The target is a bacterial polymerase nucleotidyl transferase domain-containing protein.

Target sequence: MLKTAYKETEHAELKEAVEKLVTEYGPIKKIILFGSQARGQVDSYSDTDLIVIKEMDKSFVARQASLPFLPLPADVFVYTPQEFELMQKNENPFIINALSSSRVLYPL

Starting nanobody, numbered sequentially along its chain: QLQLVESGGGLVQAGGSMRLSCAASGTISIYPMGWHRQAPGKQRELVAKIVGGATYYDDSVKGRFTISRDNTKNTVYLQMNSLKVEDTAVYYCAALVLGRPTRNYWGQGTQVTVSS

In silico complex, binder last:
């Protein structure tokens, strides 16, 4: 009932968020959805968790401050390809857990 | 858990002025803050953004709208002058709370109606 309405809204807003990232924050290498939303859970209280892989030589703060405003509540983690590769190679606990149940939203 | 509450909307005649306020439940001094609007049948669009001391405006409002921030009151303002019927929309305040992760927050919106 309410969960279905929330889920439809979240899918539309998620699509809009990906579009905004690609067009306004590009060029982007990859956008990965992880967490409860990636597992298909229909809990309206679940946050949207996104990893964005983008070439940048800016500091963490400058990198994040240039993100566009997204149309839904979202947790956005921005890494360079090199940072992401290194975290995977080193078996960083956050990255390993995030990728255990994830879905690539961009590119396809 | 930042909460944003917009106020100051209402009915105004074309050519008039109005100031919107966005009260934040916590410190906003270092975060990008923005005003967006959504007109009937349109997608929500960025109107103005403030990041540190830098401001950005959509071309349709440049010279007419001014975004400002009062960090002592944790409040962001949008001063709207020379209002046009085309400015009629629901206006939303947004924040990017920088961190790991960066989190995007929105207010509930306030209606602005510009009559001719």
């Amino acid at each position: 009932m309410l969960k279905t309405a929330y889920k439809e809204t979240e899918h539309a807003e998620l699509k809009e968020a990906v579009e905004k990232l690609v067009t306004e924050y590009g060029p982007i290498k990859k956008i990965i959805l992880f967490g409860s939303q990636a597992r298909g859970q229909v809990d309206s209280y679940s946050d949207t968790d996104l990893i964005v892989i983008k070439e940048m030589d800016k500091s963490f703060v400058a990198r994040q401050a240039s993100l566009p405003f997204l149309p839904l509540p979202a947790d956005v983690f921005v890494y360079t390809p090199q940072e992401f590769e290194l975290m995977q190679k080193n078996e960083n606990p956050f990255i390993i857990n995030a990728l255990s149940s994830s879905r690539v939203l961009y590119p396809l | 858990q930042l909460q944003l509450v917009e106020s100051g909307g209402g009915l105004v005649q074309a050519g008039g002025s109005m100031r919107l306020s966005c009260a934040a439940s916590g410190t906003i001094s270092i975060y990008p803050m923005g005003w967006h609007r959504q007109a009937p049948g349109k997608q929500r669009e960025l109107v103005a953004k403030i990041v540190g001391g830098a401001t950005y405006y959509d071309d349709s409002v440049k010279g007419r709208f001014t975004i400002s921030r009062d960090n002592t009151k944790n409040t962001v303002y949008l001063q709207m002058n020379s209002l046009k019927v085309e400015d009629t929309a629901v206006y939303y305040c947004a924040a990017l709370v920088l961190g790991r992760p960066t989190r995007n927050y929105w207010g509930q919106g306030t209606q602005v109606t510009v009559s001719s």

None of these binders has been made or assayed, and all structures and effects on binding are computed predictions.

## Candidate 1: T102→V + N104→I

The double swap T102→V + N104→I in the binder's CDR3 improves predicted binding over the starting design. Valine gives up threonine's hydrogen bond to target Q64 and instead packs against both Q64 and L67. Isoleucine loses asparagine's hydrogen bond to the backbone of target L70 but still rests against that residue. The main-chain hydrogen bonds to target V76 and A74 persist.

Nonpolar, β-branched side chains plausibly suit a segment that pairs with a target strand, although this comparison cannot separate the swaps. The candidate becomes the parent, the design on which further swaps are made.

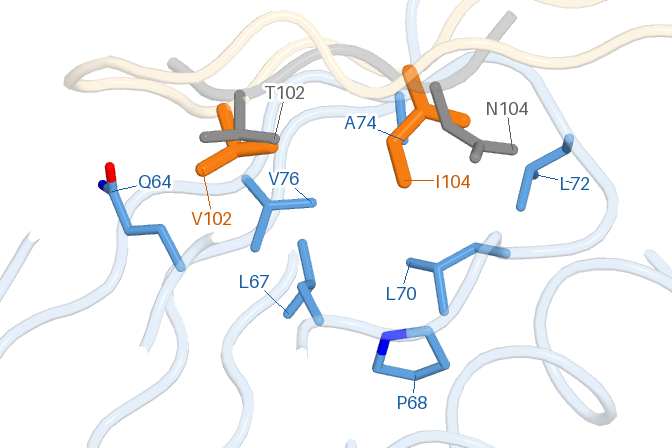
T102→V + N104→I near target Q64, L67, L70, A74 and V76, with old side chains in gray, new ones in orange and target residues in blue. The close-ups each come from a single predicted structure, whose polar contacts are dashed; the discussion ignores those that don't recur across predictions.

## Candidate 2: L98→Y + R103→Y

With L98→Y + R103→Y in CDR3, predicted binding is greatly reduced. In the parent, L98 lies against target Q64 and A65, while R103 forms a salt bridge with target D75. The candidate cannot be placed reliably on the target, so its contacts are unknown. Either the lost charge or a bulky ring beside the target helix could be responsible. The parent is kept.

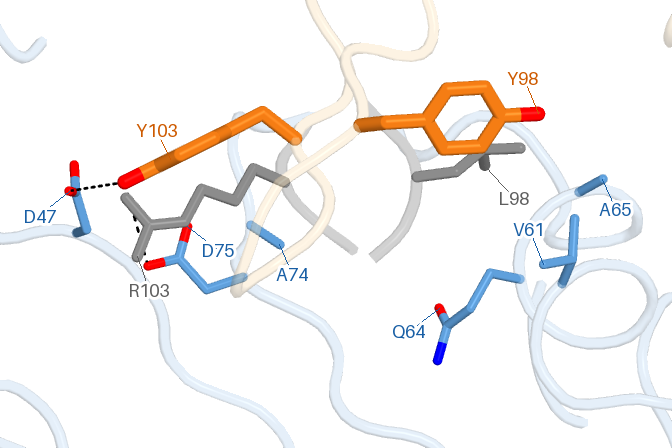
L98→Y + R103→Y, shown with target V61, Q64, A65 and D75.

## Candidate 3: A94→Y + L96→H

The CDR3 pair A94→Y + L96→H is expected to hurt binding severely. Both original side chains contact target F69, and binder L96 also reaches target L67. No dependable bound structure emerges. Tyrosine may crowd the space around the target's ring, and histidine may be too polar for this hydrophobic patch. Neither swap is carried forward.

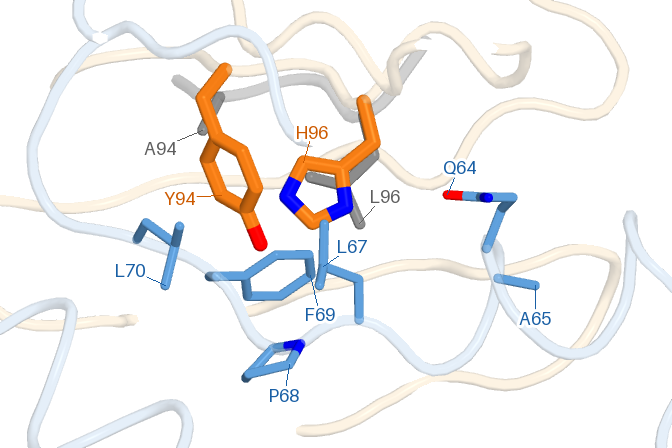
A94→Y + L96→H beside target L67, P68, F69 and L70.

## Candidate 4: G99→Q

Predicted binding falls sharply with G99→Q, and the parent stands. This CDR3 glycine uses its backbone to hydrogen-bond with target Q64, whereas the glutamine variant has no well-defined binding mode. Glycine allows tight turns that other residues strain to adopt, so the loop may depend on that freedom.

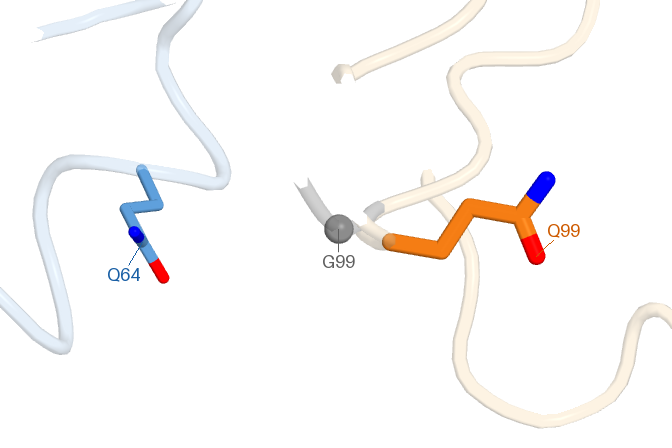
G99→Q with target Q64.

## Candidate 5: Y31→H

Y31→H, in CDR1, is expected to help binding. Neither tyrosine nor histidine makes a persistent contact with the target here, and elsewhere binder R100 loses its packing against target F60. The contacts do not explain the gain. H31 joins V102 and I104 in the new parent.

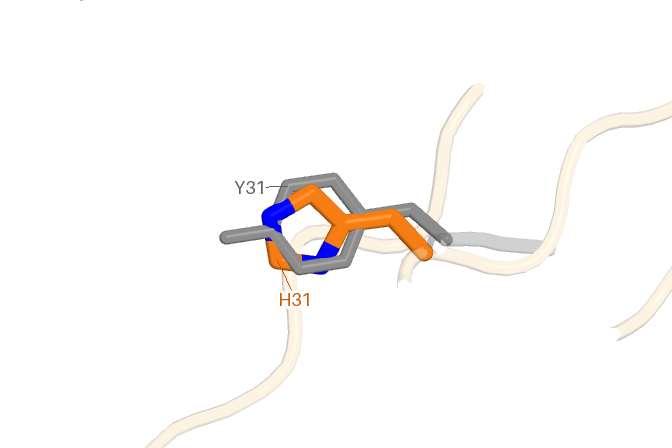
Y31→H, with no target residue near enough to be drawn.

## Candidate 6: A95→R

The swap A95→R strongly reduces predicted binding and is dropped. Binder A95, at the base of CDR3, only grazes target F69, and the arginine variant's position on the target is uncertain. With so little direct contact to lose, the likelier cause is that a long, charged side chain disrupts the binder's own packing.

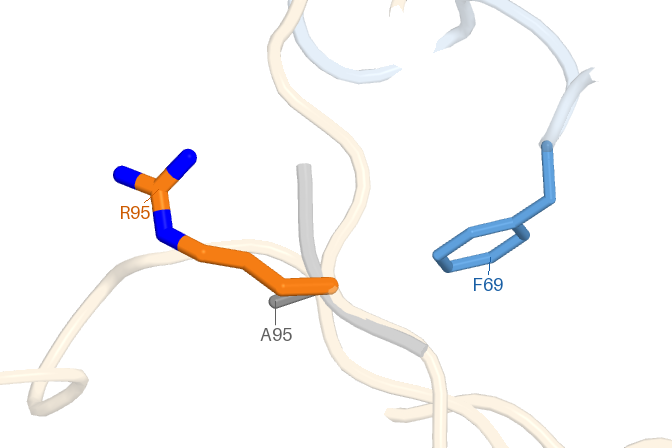
A95→R laid onto the parent's pose, next to target F69.

## Candidate 7: G34→F + P101→L

Combining G34→F in CDR1 with P101→L in CDR3 causes a large drop in predicted binding. In the parent, G34 makes only marginal contact with target F69, while P101 sits against the target strand at D75, V76 and F77. The new contacts cannot be assigned with confidence. Phenylalanine may not fit where there was no side chain, or the loop may need proline's rigid ring. Both swaps are discarded.

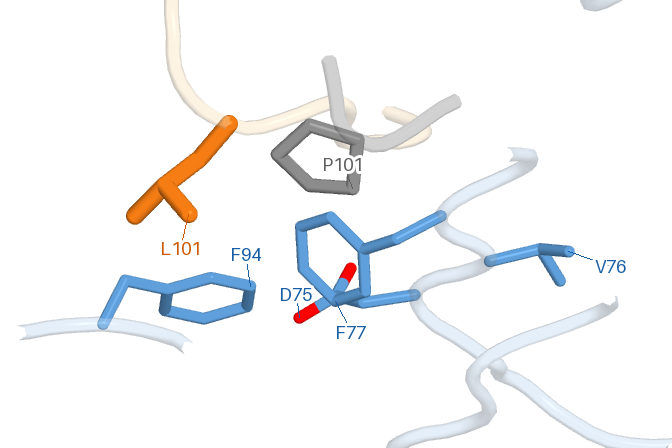
P101→L with target D75, V76, F77 and F94.

## Candidate 8: P32→K

Predicted binding is improved by P32→K in CDR1. Proline contacts target A65, whereas lysine hydrogen-bonds to the backbone of target L67 and lies against F69. Its long aliphatic stem is suited to an aromatic neighbor, and its amine to a backbone carbonyl.

Binder H31 now packs against target A65 and hydrogen-bonds to its backbone. Binder R100 regains target F60 but loses a salt bridge to target E83, and the binder's framework residues L46 and W106 leave target F69. Closer engagement of CDR1 appears to outweigh these losses. This candidate becomes the parent.

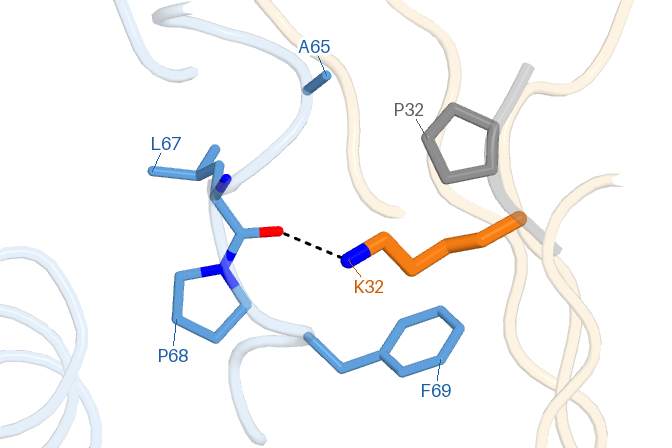
P32→K beside target A65, L67, P68 and F69.

## Candidate 9: R103→K

R103→K in CDR3 is expected to hurt binding greatly, so the parent keeps its arginine. That side chain both packs against target D75 and forms a salt bridge with it, while the lysine variant yields no trustworthy complex. Since the charge is preserved, the result suggests a need for arginine's reach or for its flat guanidinium group, which pairs well with a carboxylate.

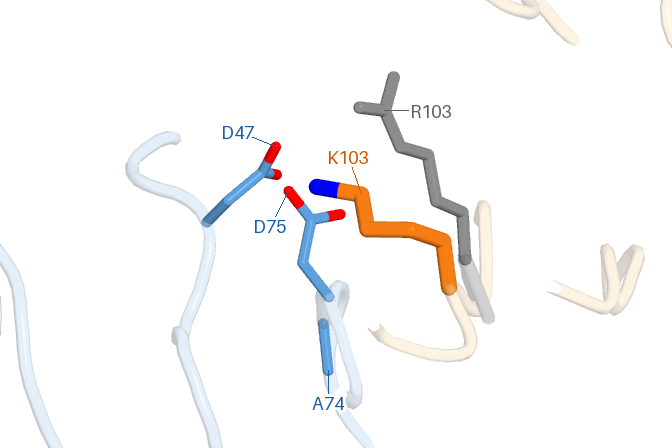
R103→K superimposed on the parent's pose, with target D47, A74 and D75.

## Candidate 10: Y56→D + R100→Y

After Y56→D + R100→Y, predicted binding is essentially unchanged. Binder position 56, in CDR2, has no lasting target contact with either residue. In CDR3, Y100 keeps arginine's contact with target F60 and adds packing and a hydrogen bond to target Y79.

Elsewhere, binder H31 releases target A65, whose backbone now bonds to binder K32, and binder L46 replaces K49 against target F69. The gains and losses may simply cancel. The parent is retained.

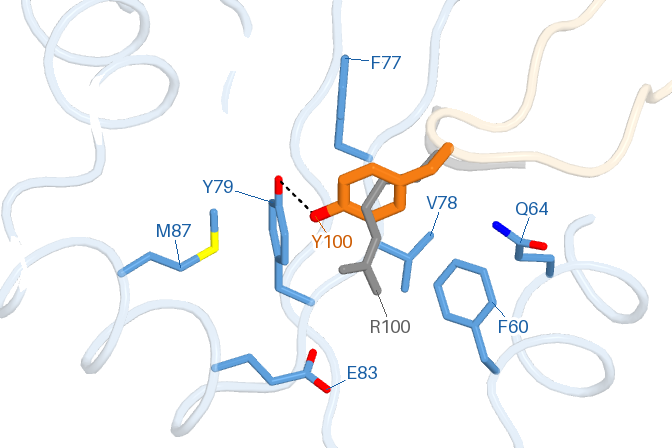
R100→Y among target F60, F77, Y79 and E83.

## Candidate 11: A95→D

A95→D leaves predicted binding much reduced and is not adopted. The parent's alanine makes only slight contact with target F69, and the aspartate variant cannot be positioned reliably. Because arginine fares similarly, the sign of the charge is unlikely to be the issue. This site at the foot of CDR3 probably needs a small, uncharged residue.

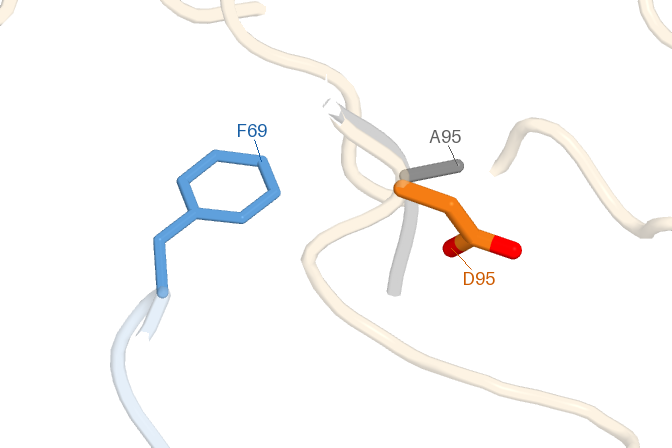
A95→D laid onto the parent's pose, near target F69.

## Candidate 12: R103→M

A steep loss of predicted binding follows R103→M. Methionine offers a long, flexible side chain but cannot reproduce the salt bridge to target D75, and no clear bound arrangement is found. Taken with the lysine result, this suggests that neither chain length nor charge alone substitutes for arginine. The parent is unchanged.

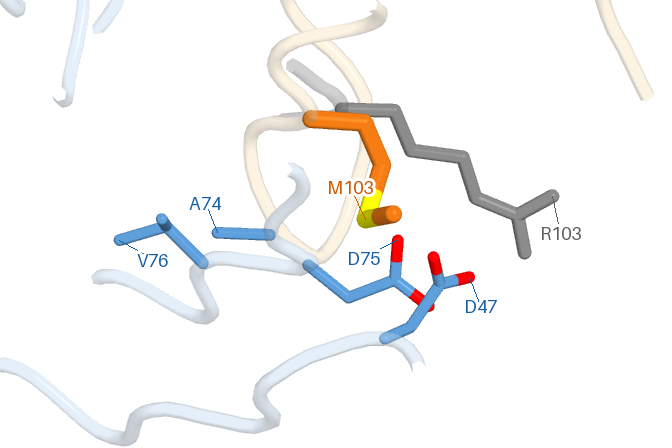
R103→M placed on the parent's pose, with target D47, A74, D75 and V76.

## Candidate 13: K49→V + V102→I

Together, K49→V + V102→I are expected to hurt binding substantially. In the parent, K49 of CDR2 touches target F69, and V102 of CDR3 fits against target Q64 and L67 while pairing with the V76 backbone. The candidate's interface is unresolved. Valine may be too short at position 49, or isoleucine too large at 102, and neither is kept.

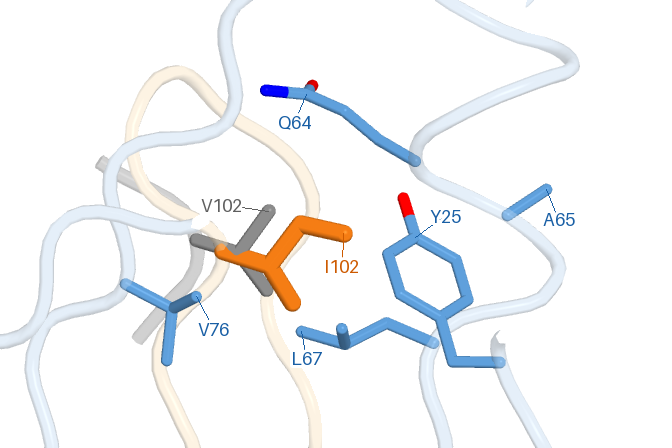
V102→I overlaid on the parent's pose, with target Y25, Q64, L67 and V76.

## Candidate 14: L98→T

Predicted binding is reduced with L98→T in CDR3. Both side chains pack against target Q64, so a change of partner does not account for the difference. The shorter, more polar threonine probably covers this part of the target helix less well. Leucine stays in the parent.

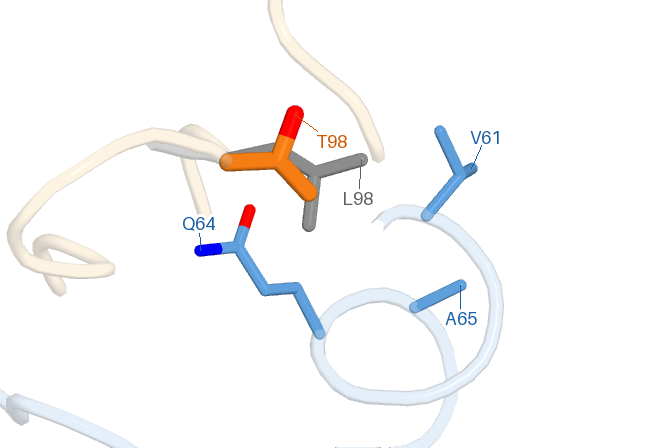
L98→T next to target V61, Q64 and A65.

## Candidate 15: L98→G

L98→G lowers predicted binding by a wide margin and is set aside. Removing the side chain ends the packing against target Q64, and glycine makes no stable contact in its place. The decline from leucine through threonine to glycine is consistent with a need for nonpolar bulk, although added loop flexibility could contribute.

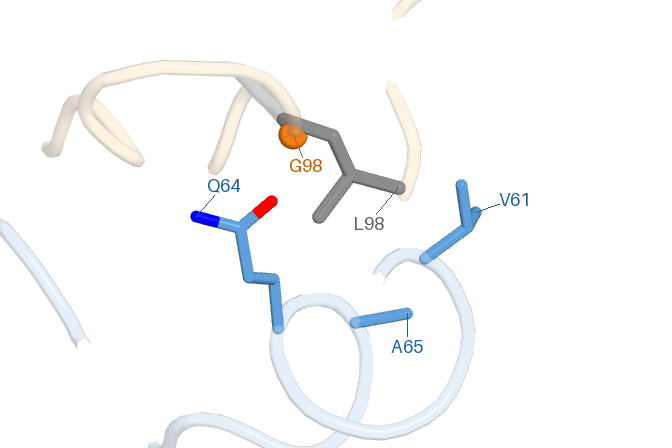
L98→G with target V61, Q64 and A65.

## Candidate 16: V102→T

The reversion V102→T greatly reduces predicted binding. Threonine again hydrogen-bonds to target Q64 in place of valine's packing there, while contact with target L67 and backbone pairing with V76 remain. The two residues are nearly the same shape, so this isolated swap suggests that the hydrogen bond does not repay the cost of taking a hydroxyl out of water. The parent keeps V102.

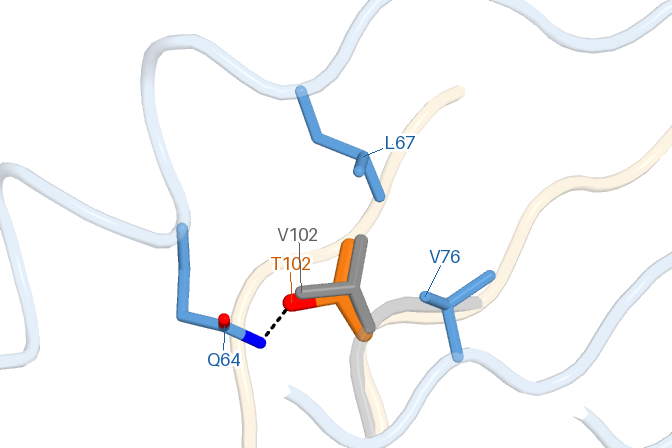
V102→T among target Q64, L67 and V76.

## Candidate 17: G99→I

G99→I is expected to hurt binding severely, and glycine is retained. Whether its backbone hydrogen bond to target Q64 survives is unknown, because the modelled complex is too uncertain. Polar glutamine and nonpolar isoleucine both cause large losses at this CDR3 position, which points to limited space or backbone geometry more than to polarity.

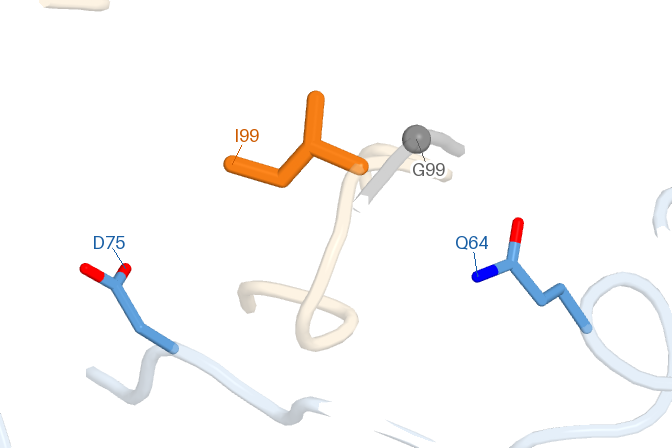
G99→I laid onto the parent's pose, with target Q64 and D75.

## Candidate 18: I104→N

With the reversion I104→N, predicted binding is reduced. Asparagine keeps the packing against target L70 and the main-chain pairing with A74, and it adds hydrogen bonds to the backbones of target L70 and L72. Elsewhere, binder H31 loses target A65 and binder W106 loses target P71, while binder K32 gains a bond to the A65 backbone and binder L46 meets target F69.

As at position 102, added hydrogen bonding apparently fails to compensate for a lost nonpolar side chain, though the penalty is smaller. I104 stays.

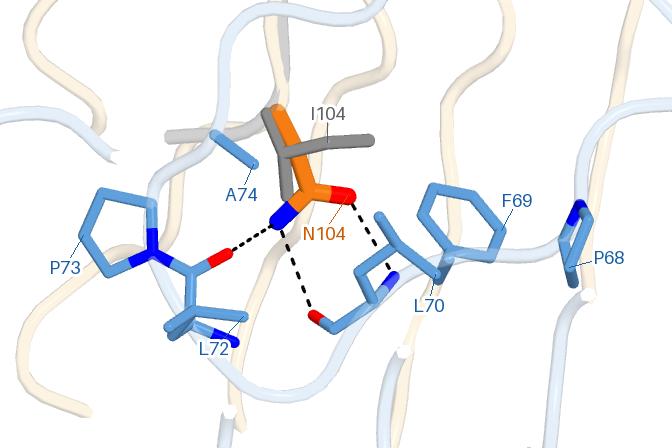
I104→N beside target F69, L70, L72 and A74.

## The final design

The best design is candidate 8, which carries Y31→H + P32→K + T102→V + N104→I. Its predicted binding is greatly improved over the start, and its interface is modelled with moderate confidence.

Final sequence: QLQLVESGGGLVQAGGSMRLSCAASGTISIHKMGWHRQAPGKQRELVAKIVGGATYYDDSVKGRFTISRDNTKNTVYLQMNSLKVEDTAVYYCAALVLGRPVRIYWGQGTQVTVSS

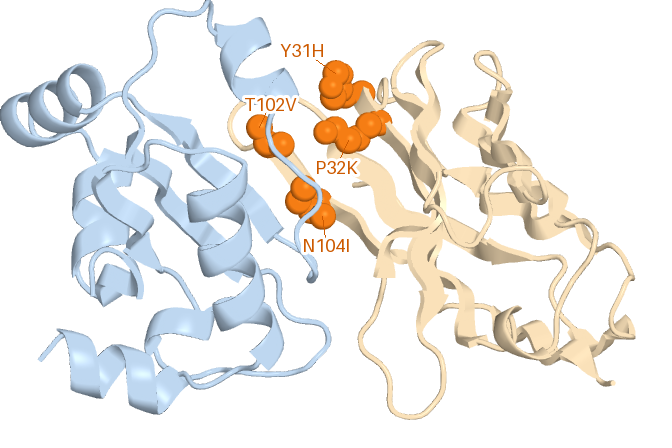
The final complex, with the target in pale blue, the binder in pale orange and the side chains that differ from the start as orange spheres.

## What the predictions favor

The predictions favor a CDR3 that runs along target strand A74–F77 and pairs with its backbone. Binder positions 102 and 104 prefer valine and isoleucine to the polar residues tried, even though those add hydrogen bonds. Between them, position 103 favors arginine opposite target D75, with lysine and methionine both poor substitutes. Beside target Q64, the binder does best with leucine at 98 and glycine at 99. Binder P101 also covers the strand, though its contribution is not isolated.

Target F69 is the other focus, surrounded by binder K32, H36, K49, A94 and L96, with binder W106 on the adjoining target residues L70–P73. Lysine is favored over proline at 32, where it reaches both the ring and the nearby target backbone. Histidine is favored over tyrosine at 31, for reasons that remain unclear.

Binder positions 56 and 100 tolerate the paired change tried, without benefit. The predictions argue against charged residues at 95, smaller residues at 98, a side chain at 99, and trading nonpolar side chains for hydrogen bonds at 102 or 104.